Designing a nanobody against a thioredoxin family protein

Target, a thioredoxin family protein from Actinomycetota bacterium: MSKIILLGANWCPVTQDAKNLFKSLKGEPGLNYEYVDIDSDKGKKLVDKFSVTDVPKTIVEDKIIFHGEPPKDKLIQLINKDT

Starting nanobody, numbered sequentially along the chain: EVQLVESGGGLVQPGGSLRLSCAASGSISSEYVMAWYRQAPGKGRELVAGISSGGITGYADSVKGRFTISRDNAKNTLYLQMNSLRPEDTAVYYCAFYPYPTAGTTEPDYWGQGTLVTVSS

Predicted complex (target, then binder):
């Protein structure tokens, strides 16, 4: 399963909403999820790589798939499509 | 130490605009976050928008598309442009400063005095 990265910041309210959405999907088969904070070393590299100007972003296979909080239905479709 | 001074609050009609300013002074780190919080009567203080020293922004959904956070690095001044104001935007708005943010940083260290924004007919 491709890893889904949520790139965000603790000082961003929509990032918290997105984290909660991903937590609500813990039971979905095939969910492979990692939160990466832009203030971490890994996060700083992702910001540079994608020239990120706002958060959060959802990244799969080196592509930004969602900007902001993902719509739940589309996120579930993404998880199921990758199975 | 960092001192924060807000200005620009006032009374405005629904649909109107205001621009808040926050001047930061003192020992300003090279990596920081500045943010706007607000506190409506009888409610807790909530984060509205933040901006990093590198220019990366984050917004609450309730204000996205209506509010724009920005900064002037030369003046160490934070701005919040508030458009299409609604009665539910009525609150005391606080400037906040996070020195040296890390992945574990959750709370600002420094706060301004607050500036009142009232949106009413």

Every structure, gain, loss and neutral effect described here is a computational estimate, not a measurement.

1. Q: What does E31S+S52N+G104R, one edit in each CDR, do to the starting design, our first reference?
A: It is predicted to be damaging. In the reference, binder E31 forms a salt bridge with target K44, S52 rests against target W11, and G104 grazes target N10. The mutant has no reliable pose. Serine cannot keep the salt bridge, but the blame could lie with any of the edits.

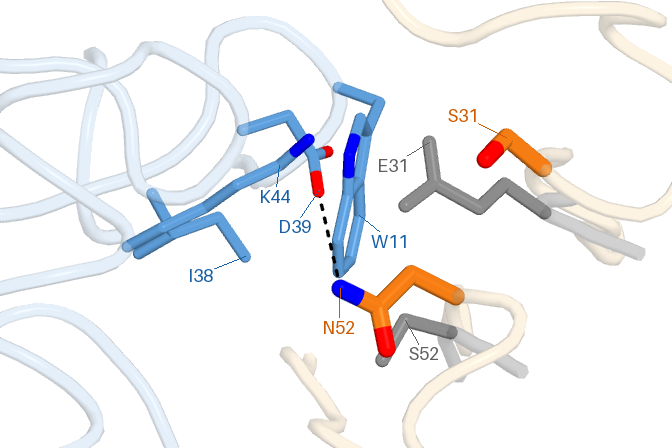
S52N and E31S near target W11, I38, D39 and K44, with old side chains in gray, new ones in orange and target residues in blue. In every panel, a dashed line is a polar contact in that particular model; the discussion ignores those that don't recur across predictions.

2. Q: How does T102I in CDR3 fare?
A: Affinity is expected to fall. Binder T102 only brushes target D39, and isoleucine leaves the binding mode uncertain. Losing a hydroxyl beside an acidic residue may matter, though so faint a contact explains little.

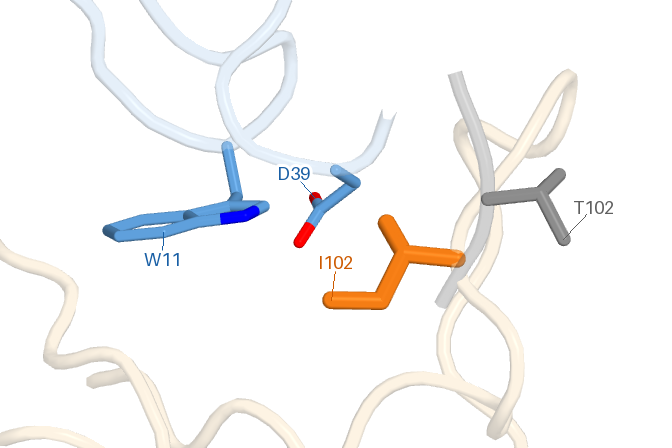
T102I, overlaid on the reference pose, near target W11 and D39.

3. Q: What about T57V in CDR2 with G104E+T106P in CDR3?
A: This mutant is predicted to be advantageous and becomes the reference. Binder V57 keeps the backbone hydrogen bonds to target T53 and V55 and adds packing on D54. P106 extends its position's reach from target N10 to W11, while E104 still only grazes N10. Nearby, T102 settles on target D39 as I56, P101 and A103 lose some packing. Proline may also stiffen the loop, but no edit can be credited alone.

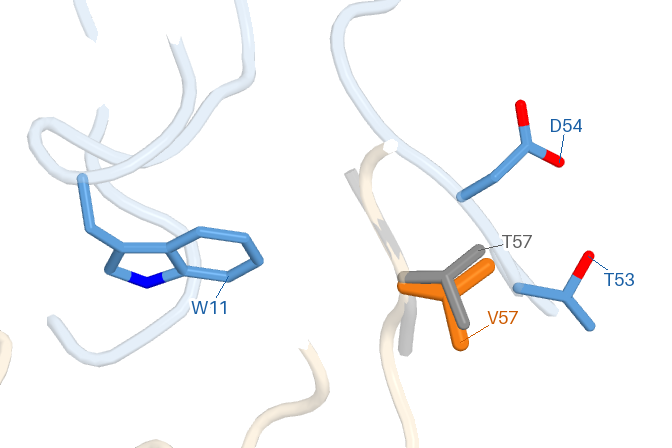
T57V beside target W11, T53 and D54.

4. Q: What follows from I56W+T102N+E104L?
A: A large drop in affinity is expected, and no dependable pose emerges. Binder I56 had nestled against target I38, V47, T53 and D54, where tryptophan may be too bulky. T102's packing on target D37 and D39 and E104's faint touch on N10 are also at stake, so the cause is unresolved.

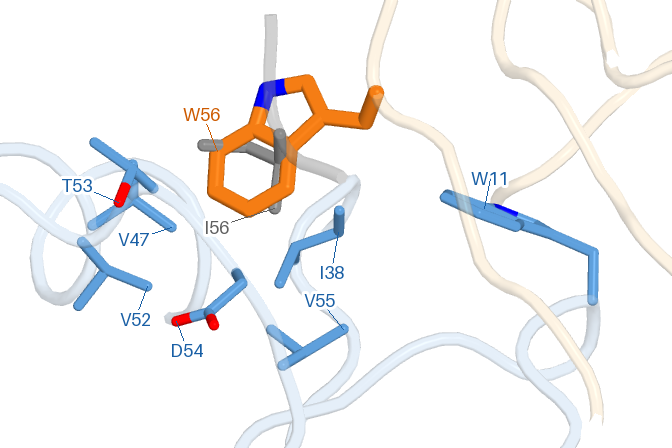
I56W among target W11, I38, V47, T53 and D54.

5. Q: What does V33I in CDR1 do?
A: The edit is predicted to be damaging. Both side chains lie against target W11, so the extra carbon buys no new partner. The contacts do not explain the loss.

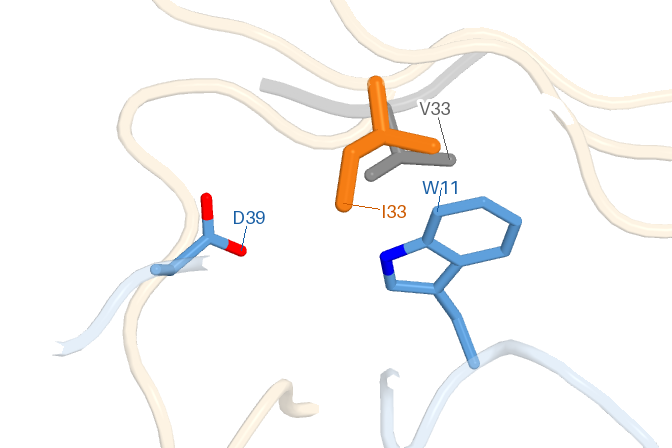
V33I near target W11 and D39.

6. Q: How does G54R in CDR2 compare?
A: It is expected to enhance affinity, and R54 is carried forward. The glycine had no stable contact. Arginine lies along target K44, in a helix, and forms a salt bridge with D48. Its long chain and positive tip probably suit this surface by providing both packing and charge pairing.

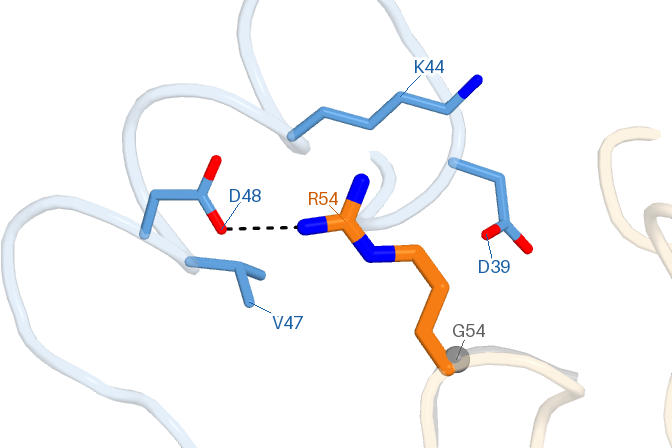
G54R near target D39, K44, V47 and D48.

7. Q: What happens with G58F in CDR2 plus P101A in CDR3?
A: The pair is predicted to be severely damaging. Binder G58 skimmed target W11, C12 and V55, whereas F58 presses on W11, C12 and P13. Next door, V57 loses its packing on target D54 and its backbone bond to V55, suggesting that the ring pushes the chains apart. Position 101 touches the target only faintly as either residue.

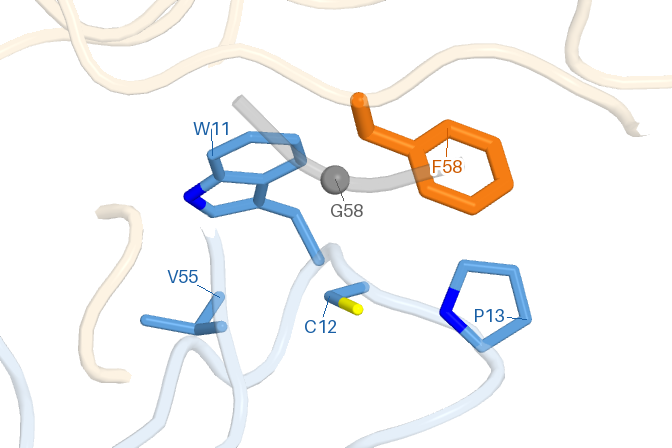
G58F beside target W11, C12, P13 and V55.

8. Q: And G58Q on its own?
A: Affinity is expected to fall sharply. Glutamine packs against target W11 and C12, and binder I56 gains contact with T53, but V57 suffers the same losses as before. Since an aromatic and a polar side chain share this effect, position 58 probably needs glycine's small size.

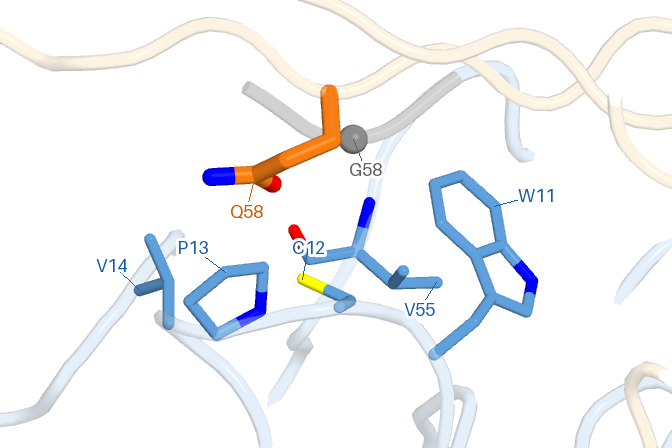
G58Q beside target W11, C12, P13 and V55.

9. Q: What is the effect of I56N in CDR2?
A: Heavy damage is predicted. Binder I56 sits on target I38, V47 and D54, and with asparagine the complex cannot be placed reliably. A polar amide is probably a poor partner for the greasy I38 and V47.

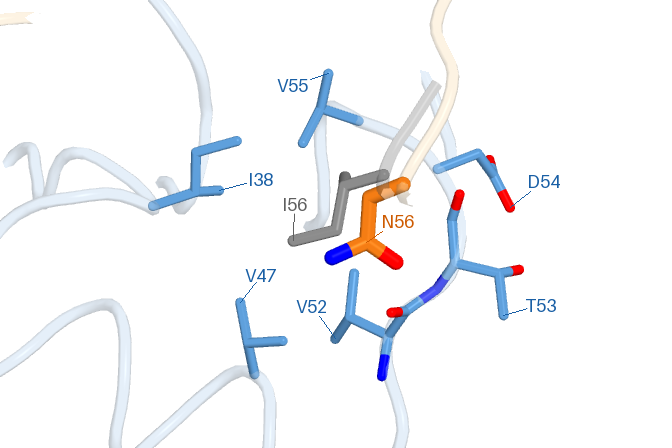
I56N, overlaid on the reference pose, near target I38, V47 and D54.

10. Q: How does G50R+V57A+Y98N fare?
A: It is expected to reduce affinity greatly, and its pose is uncertain. Binder G50 lay just beside target W11, Y98 leaned on that ring, and V57 packed on target D54. Arginine may crowd W11 while the smaller replacements give up packing, but these effects cannot be separated.

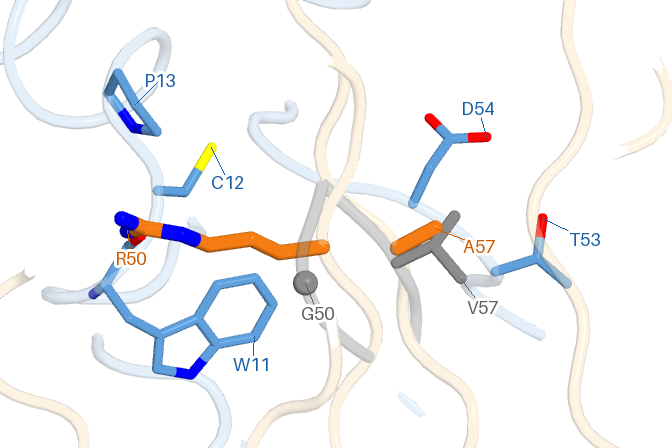
V57A and G50R near target W11, P13, T53 and D54.

11. Q: What does R54W do?
A: The swap is predicted to be damaging. Tryptophan still rests on target K44, and binder I56 picks up T53, but the salt bridge to target D48 disappears. Arginine's charge therefore seems to supply something that bulk cannot.

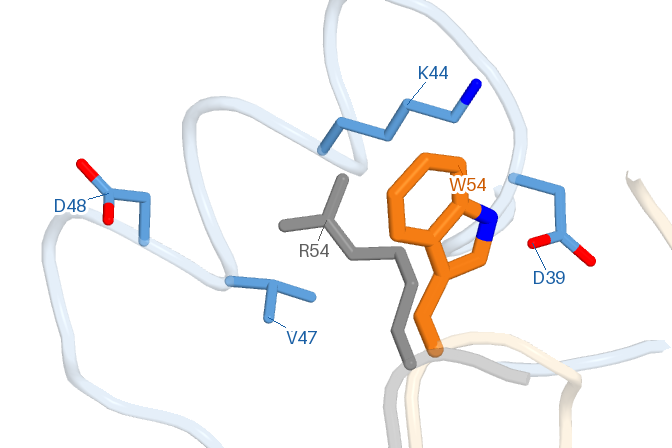
R54W near target D39, K44, V47 and D48.

12. Q: What about P101D in CDR3?
A: Lower affinity is expected. Proline lightly touched target W11, D37 and D39, while aspartate holds no lasting contact. Repulsion from the target's aspartates or a floppier loop could be responsible.

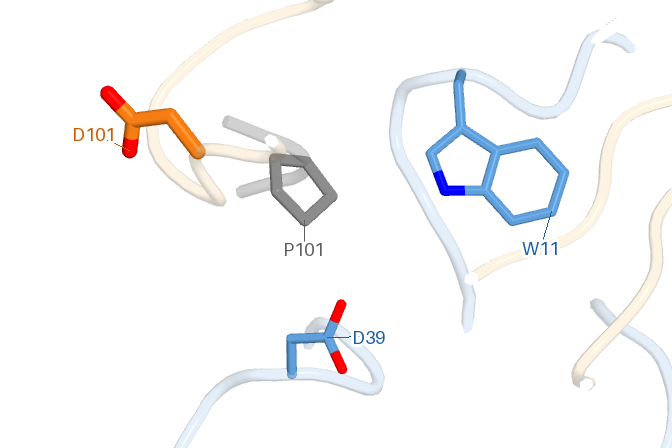
P101D near target W11 and D39.

13. Q: What comes of G50N+G55L in CDR2?
A: This mutant is predicted to be highly damaging, with no clear binding mode. Binder G50 and G55 only skimmed target W11 and T53, respectively. Either glycine may provide clearance or a backbone shape that larger residues cannot.

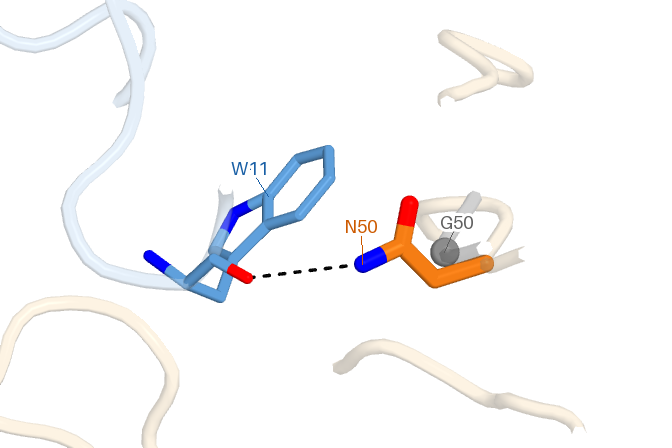
G50N beside target W11.

14. Q: How does V57R+Y98F compare?
A: It is predicted to be tolerated, with about the same affinity, and the reference stays. Binder R57 drops the packing on target D54 but keeps the backbone bonds to T53 and V55, which need no particular side chain. F98 meets target W11 as tyrosine did, suggesting that the hydroxyl is dispensable.

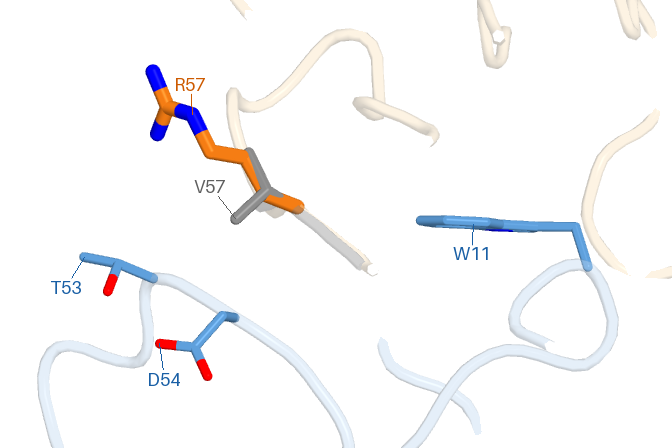
V57R beside target W11, T53 and D54.

15. Q: What does E31T+R54G+G55Y do?
A: A steep loss of affinity is expected. Binder T31 trades the salt bridge with target K44 for packing on D39, and G54 gives up both K44 and D48. Y55, like glycine, hardly reaches target T53, although I56 gains contact there. Undoing G54R plausibly accounts for part of the loss.

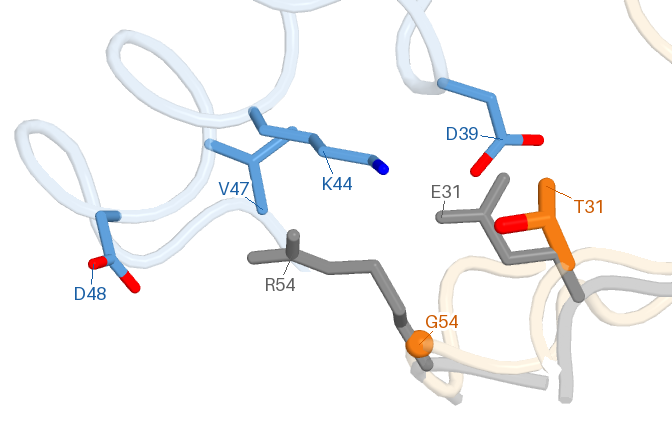
R54G and E31T near target D39, K44, V47 and D48.

16. Q: And E31G+I56R+P106V?
A: These edits are predicted to be very damaging, leaving no trustworthy pose. They remove the binder's charged partner for target K44, put a charge where isoleucine met I38 and V47, and replace the proline on N10 and W11. The I56N result makes position 56 a suspect, without clearing the others.

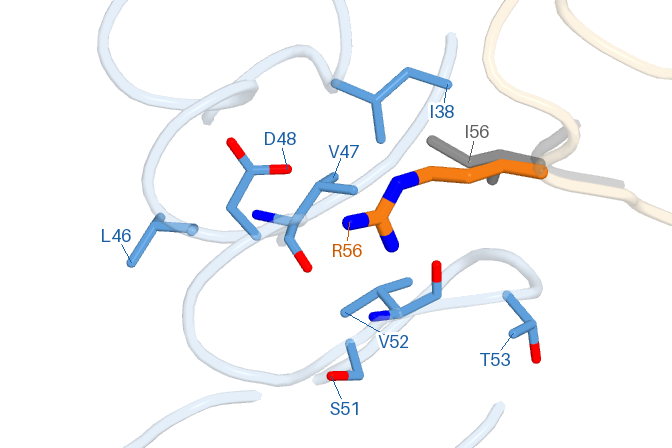
I56R, overlaid on the reference pose, near target I38, V47, D48 and T53.

17. Q: What happens with G50S+R54V?
A: Affinity is expected to drop substantially, and the pose is again unresolved. Valine cannot replace arginine's salt bridge to target D48, and even serine may crowd target W11. Every mutant at binder position 50 has fared badly, though each carried other edits.

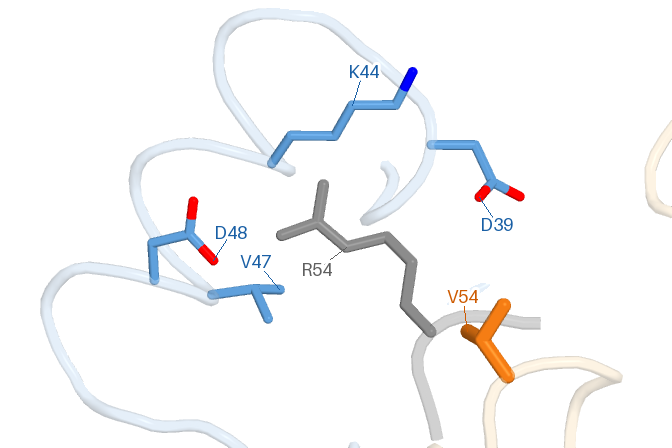
R54V near target D39, K44, V47 and D48.

18. Q: How does V33N in CDR1 with Y98I in CDR3 fare?
A: The pair is predicted to be advantageous and becomes the reference. Both positions still pack on target W11, but contacts shift elsewhere. Binder Y100 now rests on target D39 and hydrogen-bonds to its backbone, while T102 leaves D39 and makes a backbone hydrogen bond with N10. E31's salt bridge with target K44 is lost. Reshaping around W11 may let CDR3 seat better, though neither edit is tested alone.

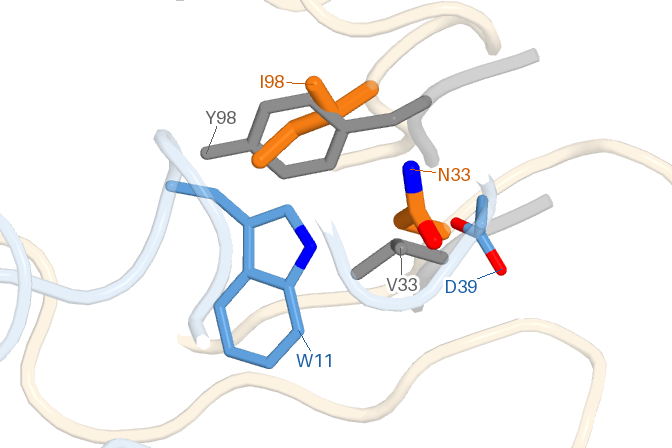
V33N and Y98I near target W11 and D39.

19. Q: What does I51L+P101F+T102I do?
A: It is expected to reduce affinity. At binder position 51 either residue just grazes target W11, and at 101 neither holds a contact. I102 abandons threonine's hydrogen bond to target N10 and packing on N10 and W11, moving to D37, D39 and S40. The binder also loses N33's contact with W11 and the bonds from Y100 and E104 to the backbones of target D39 and Q16. Position 102 may favor threonine, as mutant 2 also suggests.

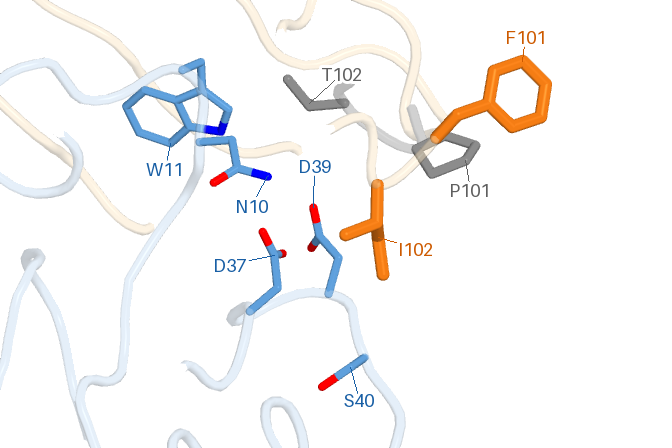
T102I and P101F near target N10, W11, D37, D39 and S40.

The best design overall is mutant 18, carrying V33N+G54R+T57V+Y98I+G104E+T106P. It has a confidently modelled interface and is predicted to be far better than the start.

Final sequence: EVQLVESGGGLVQPGGSLRLSCAASGSISSEYNMAWYRQAPGKGRELVAGISSRGIVGYADSVKGRFTISRDNAKNTLYLQMNSLRPEDTAVYYCAFIPYPTAETPEPDYWGQGTLVTVSS

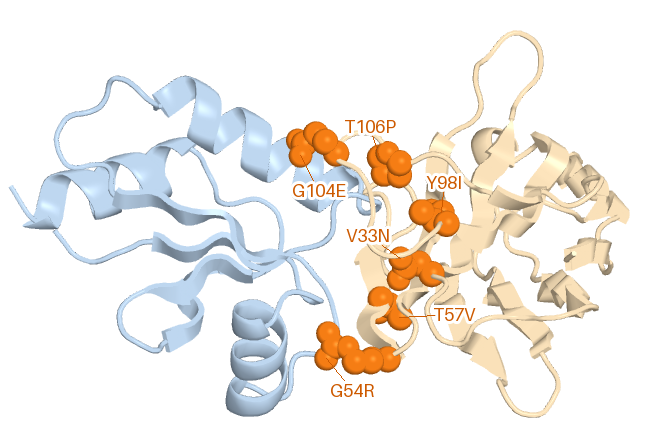
The final complex, with the target in pale blue, the binder in pale orange and side chains that differ from the start as orange spheres.

What does this target want from a binder? The predictions favor surrounding its loop residue W11 with close packing, here from binder N33, framework L47, I98, T102 and P106. They favor a hydrophobic isoleucine at 56 against target I38 and V47, and backbone pairing from 57 to target T53 and V55, which survives with threonine, valine or arginine. Position 54 does best with arginine, whose partners shift in the final model to target D39 and the I38 backbone. CDR3 supplies polar anchors: Y100 to target D39, T102 and A103 to N10, and E104 to Q16 and, through a salt bridge, K19.

The predictions argue against enlarging binder G58, making 56 polar, removing the charge at 54, or introducing I33, D101 or I102. Keeping G50 and G55 also looks prudent, although that evidence comes only from combined edits.